Scientist: The target is an archaeal VapC toxin family PIN domain ribonuclease: MRFLDANIFIYAYYKPKRELTEEQKIMKERAKEIVRRINDGEEVITTVVHISEVCNILKRAMKLHDLQTFLIGLYSMDNVKIVDVSENLYFTAIGLMDEFKLDPNDCLAVLVMEKESINEIYTFDKGFDNVSWIKRLP

The starting binder is a nanobody: QVQLVESGGGLVRTGGSLRLSCAASGSVSRISLFKWYRQAPGLQREWIATITSNGKTLYASSVEGRFTGSRENEETVYLYLNNLEPEDTAVYYCEVIEAFIFVSYWGQGTQVTVSS

Where do they meet?

Colleague: On a mostly helical face of the target. Numbering each chain sequentially, the binder's CDR3 loop sets Phe100 and Phe102 around target Tyr13 and Phe70. CDR1 touches target Ile72, and CDR2 lies along the target stretch from Ile72 to Asp78. All the structures and outcomes here are computed predictions, and none comes from an assay.

Scientist: Binder Phe100 rests against target Val35, Asn39, Phe70, Leu74 and Met77, and its backbone hydrogen-bonds to Tyr13. What happens to binding if we go with Phe100Val?

Colleague: It's predicted to improve, so this becomes the parent, the best design so far and the base for further swaps. Valine keeps those contacts, and binder Arg30 gains a salt bridge to target Asp78, though CDR2 loosens a little. A smaller aliphatic group may fit this largely hydrophobic pocket better than a ring.

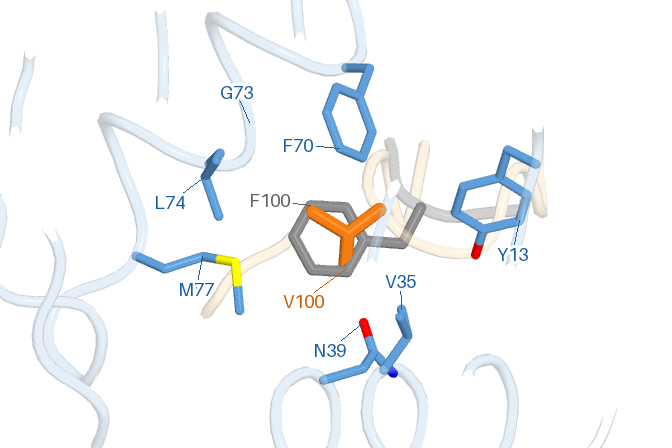
Phe100Val, with the old side chain gray, the new one orange, and target residues including Tyr13, Phe70 and Met77 blue. Throughout, dashed lines are the polar contacts of just the one model drawn; the text goes by what most predictions agree on, which may be fewer bonds.

Scientist: Binder Lys35 in CDR1 hydrogen-bonds to target His65 and Thr69, and Ile97 in CDR3 touches that same threonine. Assess whether Lys35Arg with Ile97Thr damages binding.

Colleague: It does; predicted binding suffers badly, and the parent stays. No reliable pose emerges. Arginine's bulk or threonine's polarity could be responsible, but this design can't separate them.

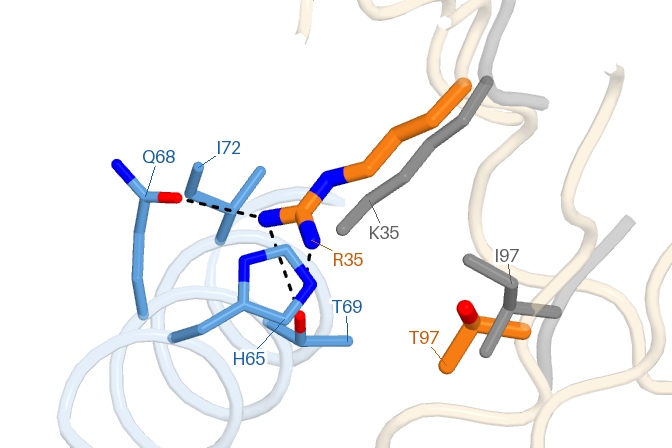
Lys35Arg and Ile97Thr beside target His65, Gln68, Thr69 and Ile72.

Scientist: Leu33 in CDR1 lies against target Ile72 and Gly73, and binder Phe102 against target Tyr13, Met62 and Phe70. What's the likely effect of Leu33Asn with Phe102Trp?

Colleague: Likely a large loss in binding, so neither is kept. The binder's placement becomes uncertain. A hydrophobic contact turns polar while a ring grows, and either might spoil the fit.

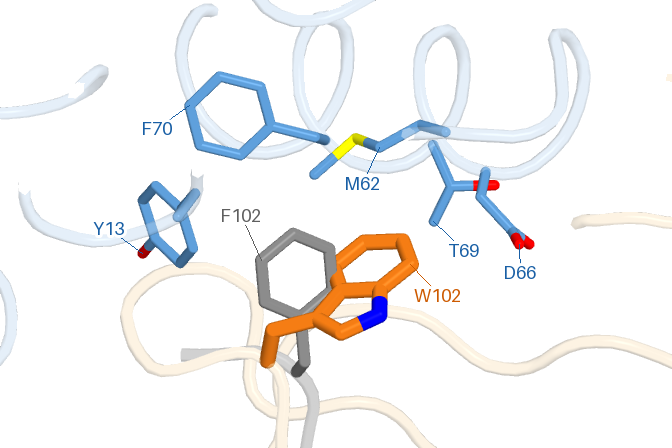
Phe102Trp among target Tyr13, Met62, Asp66 and Phe70.

Scientist: In CDR2, Ser53 hydrogen-bonds to the backbone of target Ser76, and Leu58 touches target Ile72. In CDR3, Glu98 hydrogen-bonds to target Asn39, which Ile101 also touches. What happens with Ser53Val, Leu58Met, Glu98Asp and Ile101Leu?

Colleague: Predicted binding gets much weaker, and the parent stands. Valine lacks serine's hydroxyl and aspartate has less reach than glutamate, but without a dependable structure the cause stays open.

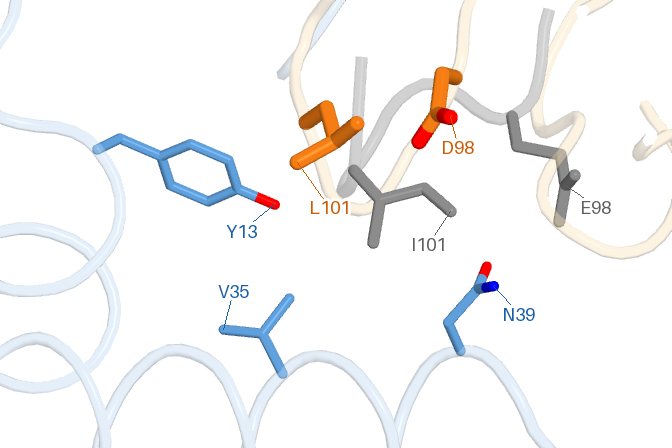
Ile101Leu and Glu98Asp near target Tyr13, Val35 and Asn39.

Scientist: Back to binder Leu33, on target Ile72 and Gly73. Does Leu33Val alone damage binding?

Colleague: It does, severely, in the prediction, so leucine stays. There's no trustworthy pose to inspect. Valine is still hydrophobic, which suggests that leucine's reach or shape matters against this helix.

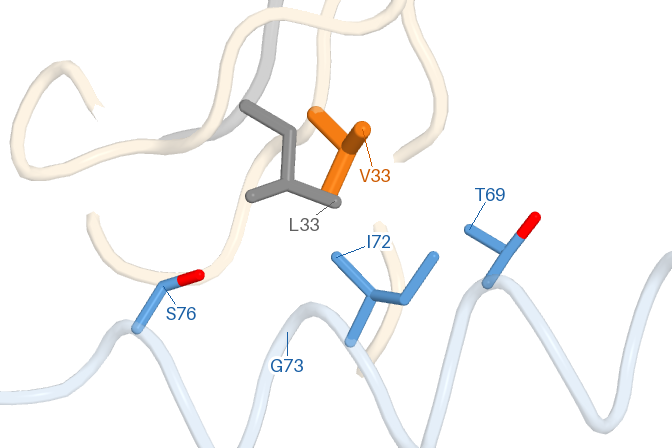
Leu33Val facing target Thr69, Ile72, Gly73 and Ser76.

Scientist: Binder Leu33 and Leu58 share target Ile72, binder Lys35 bonds to target His65 and Thr69, and binder Ile101 meets target Asn39. What's the likely effect of Leu33Arg, Lys35Asp, Leu58Val and Ile101Phe?

Colleague: Likely a steep loss, and all four are dropped. The complex can't be modelled with confidence. Putting a charge on a hydrophobic contact and reversing another nearby are plausible causes, though neither is isolated.

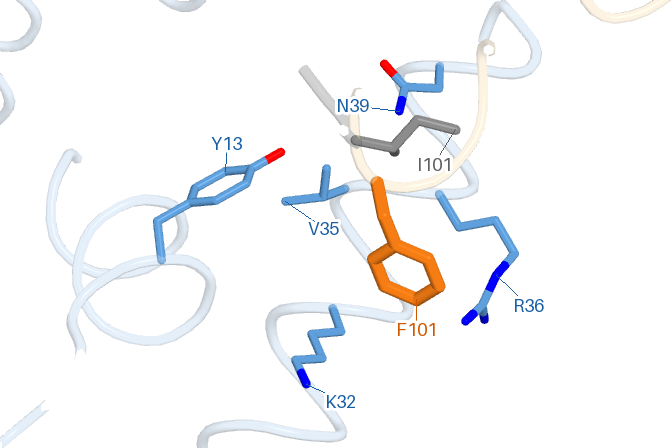
Ile101Phe near target Lys32, Val35, Arg36 and Asn39.

Scientist: What happens if we pair Leu33Asn, at the contact with target Ile72 and Gly73, with Ser53Arg, at the hydrogen bond to target Ser76?

Colleague: Binding is expected to get far weaker, so the parent is unchanged. No clear docking arrangement appears. Losing leucine is a reasonable suspect given Leu33Val, but arginine may contribute.

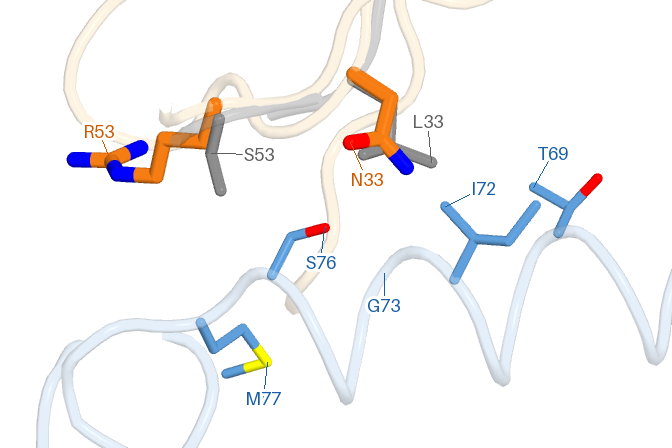
Leu33Asn and Ser53Arg overlaid on the parent's pose, beside target Ile72, Gly73 and Ser76.

Scientist: Ile31 in CDR1 contacts target Asn39 and Met77, while Thr52 in CDR2 only grazes target Ile72 and Ser76. Assess whether Ile31Leu with Thr52Tyr damages binding.

Colleague: It does; computed binding falls sharply, and both are discarded. The pose is unresolved. Tyrosine may need more room than threonine leaves, or leucine's different branching may fit poorly.

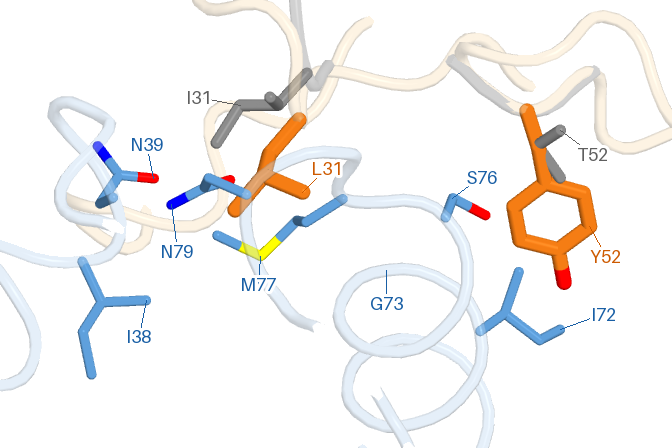
Ile31Leu and Thr52Tyr overlaid on the parent's pose, near target Asn39, Ile72, Ser76 and Met77.

Scientist: Binder Ser53 and Glu98 hydrogen-bond to target Ser76 and Asn39, respectively. What's the likely effect of Ser53Phe with Glu98Gln?

Colleague: Likely a loss in binding, so we keep the parent. The phenylalanine leans on target Ser76 and Asp78, the glutamine hardly reaches Asn39, and both hydrogen bonds disappear. Binder Ile31 also leaves target Asn39 and Met77. New contacts elsewhere in CDR1 apparently don't compensate.

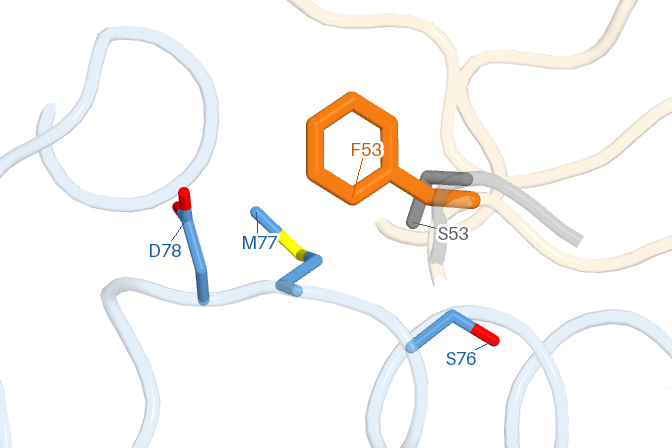
Ser53Phe beside target Ser76, Met77 and Asp78.

Scientist: Binder Val100 sits in the pocket by target Phe70 and Met77, with its backbone bonded to Tyr13. What happens if we go with Val100Pro?

Colleague: Predicted binding gets much weaker, and valine stays. No convincing complex forms. Proline has no backbone NH and restricts the loop's shape, so it may disrupt that hydrogen bond or the fit in the pocket.

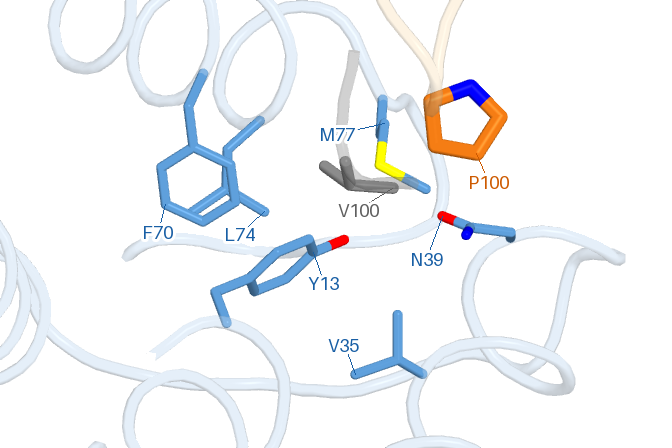
Val100Pro among target Tyr13, Val35, Phe70 and Met77.

Scientist: Binder Glu98 hydrogen-bonds to target Asn39, and binder Ile101 rests on it. Does Glu98Val with Ile101Phe damage binding?

Colleague: It does; modelled binding suffers greatly, so neither carries forward. The geometry is too uncertain to read. Valine's side chain can't make that bond and phenylalanine may crowd the helix, but their shares are unknown.

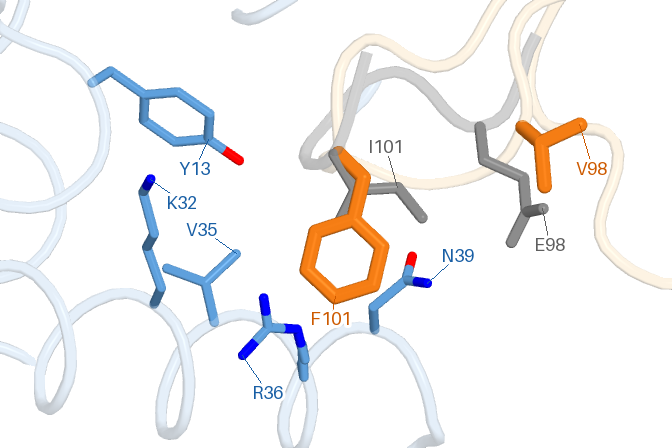
Ile101Phe and Glu98Val near target Val35, Arg36 and Asn39.

Scientist: Binder Ile31 touches target Asn39 and Met77. What's the likely effect of Ile31Phe?

Colleague: Likely a gain in binding, making this the new parent. The ring keeps both contacts and extends to target Gly41 and Asn79, although binder Leu33 slips off target Ile72. A broad side chain probably helps by spanning the two target loops here.

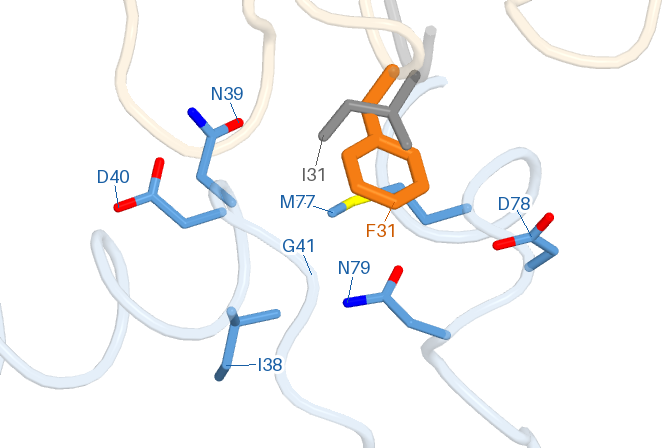
Ile31Phe beside target Asn39, Gly41, Met77 and Asn79.

Scientist: Binder Lys35 bonds to target His65 and Thr69, and binder Val100 occupies the pocket between target Val35 and Phe70. What happens with Lys35His and Val100Leu?

Colleague: Predicted binding improves, and both join the parent. Histidine lies against target His65 and Thr69, keeping the hydrogen bond to the threonine. Leucine trades target Val35 for Ile38 and retains the backbone bond to Tyr13. Binder Tyr37, in the framework, now meets target His65, and binder Leu33 moves from target Gly73 back to Ile72. Closer packing at either swap could explain the gain.

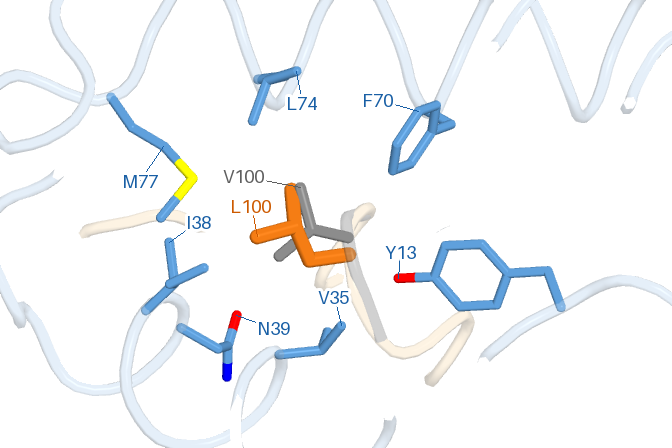
Val100Leu among target Tyr13, Ile38, Phe70 and Met77.

Scientist: In CDR3, Ile97 and Ala99 touch target Thr69, while Glu98 and Ile101 meet target Asn39. Assess whether Ile97Val, Glu98Asn, Ala99Pro and Ile101Met together damage binding.

Colleague: They don't; predicted binding improves, and the parent takes all four. On the target, the valine still touches Thr69, the asparagine keeps the bond to Asn39, the proline sits over Gly73, and the methionine reaches Arg36 as well as Asn39. Binder Leu100 exchanges target Leu74 for Val35. Proline may steady the loop while flexible methionine adds contact, but no single swap can take the credit.

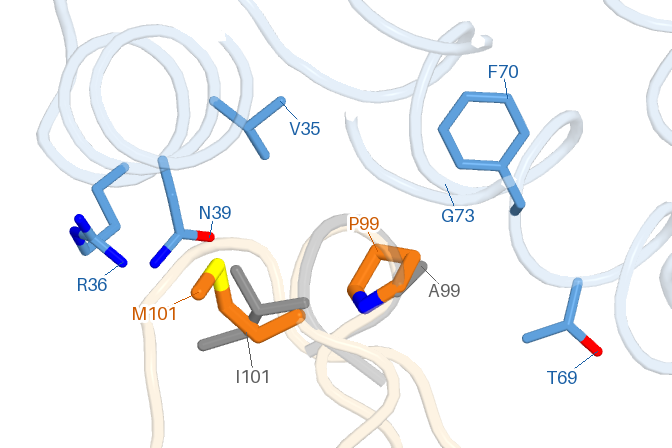
Ile101Met and Ala99Pro near target Arg36, Asn39, Thr69 and Gly73.

Scientist: Binder Phe31 covers target Asn39, Gly41, Met77 and Asn79. What's the likely effect of Phe31Tyr?

Colleague: Likely no real change, so the parent keeps phenylalanine. Tyrosine makes the same contacts and adds a hydrogen bond to target Asn79. That bond may only repay the cost of taking the hydroxyl out of water.

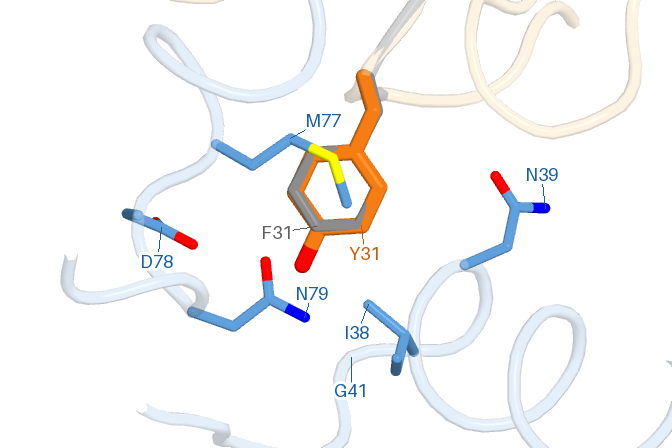
Phe31Tyr beside target Asn39, Gly41, Met77 and Asn79.

Scientist: Binder Leu33 now rests on target Thr69 and Ile72. What happens if we go with Leu33Asp?

Colleague: Computed binding gets far weaker, and leucine remains. Aspartate only skims target Thr69, Ile72 and Gly73, and binder His35 loses its hold on target His65 and Thr69. A short, charged group probably can't replace the hydrophobic packing, and the disturbance seems to spread to its neighbor.

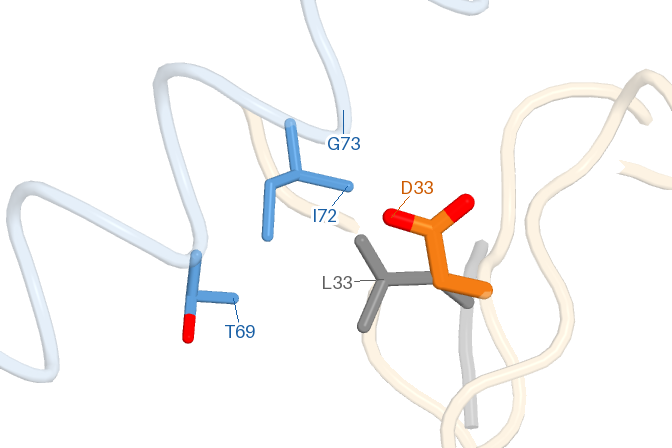
Leu33Asp facing target Thr69, Ile72 and Gly73.

Scientist: Binder Pro99 sits against target Gly73. Does Pro99Leu damage binding?

Colleague: It does; predicted binding suffers heavily, so proline stays. Leucine touches target Phe70 as well as Gly73, but binder Asn98 loses its bond to target Asn39, and binder Phe31 leaves target Gly41 and Asn79. Since alanine and proline are both accommodated, the larger side chain may be wedging the surfaces apart.

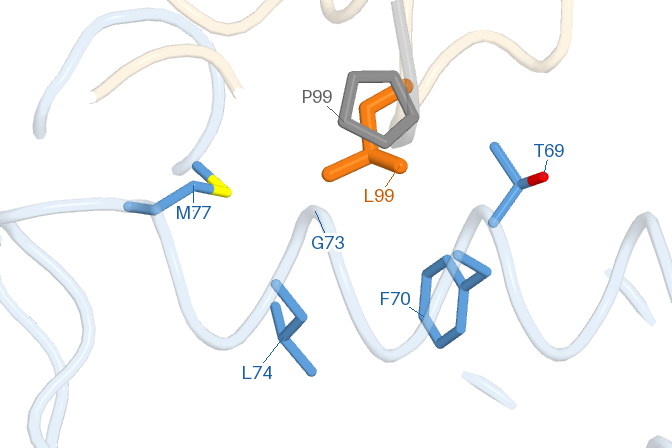
Pro99Leu near target Thr69, Phe70, Gly73 and Leu74.

Scientist: Which design comes out best overall?

Colleague: The one carrying Ile31Phe, Lys35His, Ile97Val, Glu98Asn, Ala99Pro, Phe100Leu and Ile101Met. It's predicted to bind far better than the start, and its interface is modelled with confidence. Its sequence is: QVQLVESGGGLVRTGGSLRLSCAASGSVSRFSLFHWYRQAPGLQREWIATITSNGKTLYASSVEGRFTGSRENEETVYLYLNNLEPEDTAVYYCEVVNPLMFVSYWGQGTQVTVSS

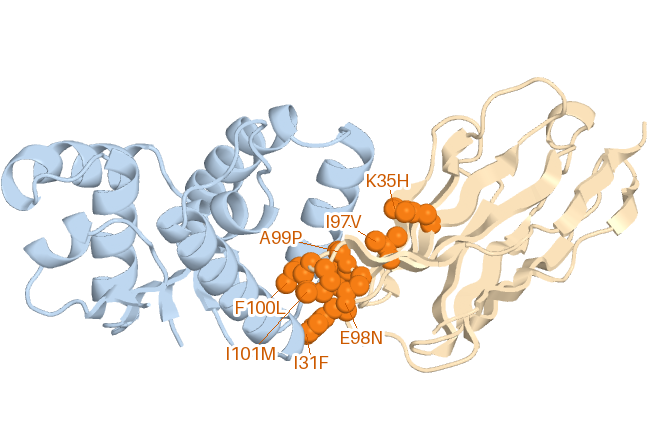
The whole final complex, with the target pale blue, the binder pale orange, and side chains that differ from the start as orange spheres.

Scientist: So what does this target want from a binder?

Colleague: The predictions favor close hydrophobic packing from CDR3 and CDR1, edged with hydrogen bonds. In CDR3, that means an aliphatic residue such as leucine or valine at 100, filling the pocket by target Met77 with its backbone bonded to Tyr13. Position 99 should be compact, and 98 able to hydrogen-bond to target Asn39. Binder Val97, Met101 and Phe102 extend the packing, though their separate contributions aren't established.

In CDR1, the predictions favor an aromatic ring at 31, reaching target Gly41 and Asn79, and leucine at 33 against target Thr69 and Ile72. Histidine at binder position 35 offers both packing and a hydrogen bond at target Thr69, though its predicted gain comes paired with another swap.

The clearest things to avoid in the binder are a shorter or charged residue at 33, a side chain as bulky as leucine at 99, and proline at 100. An added contact is not enough by itself: the designs predicted to bind better gain contacts while keeping most of the surrounding ones.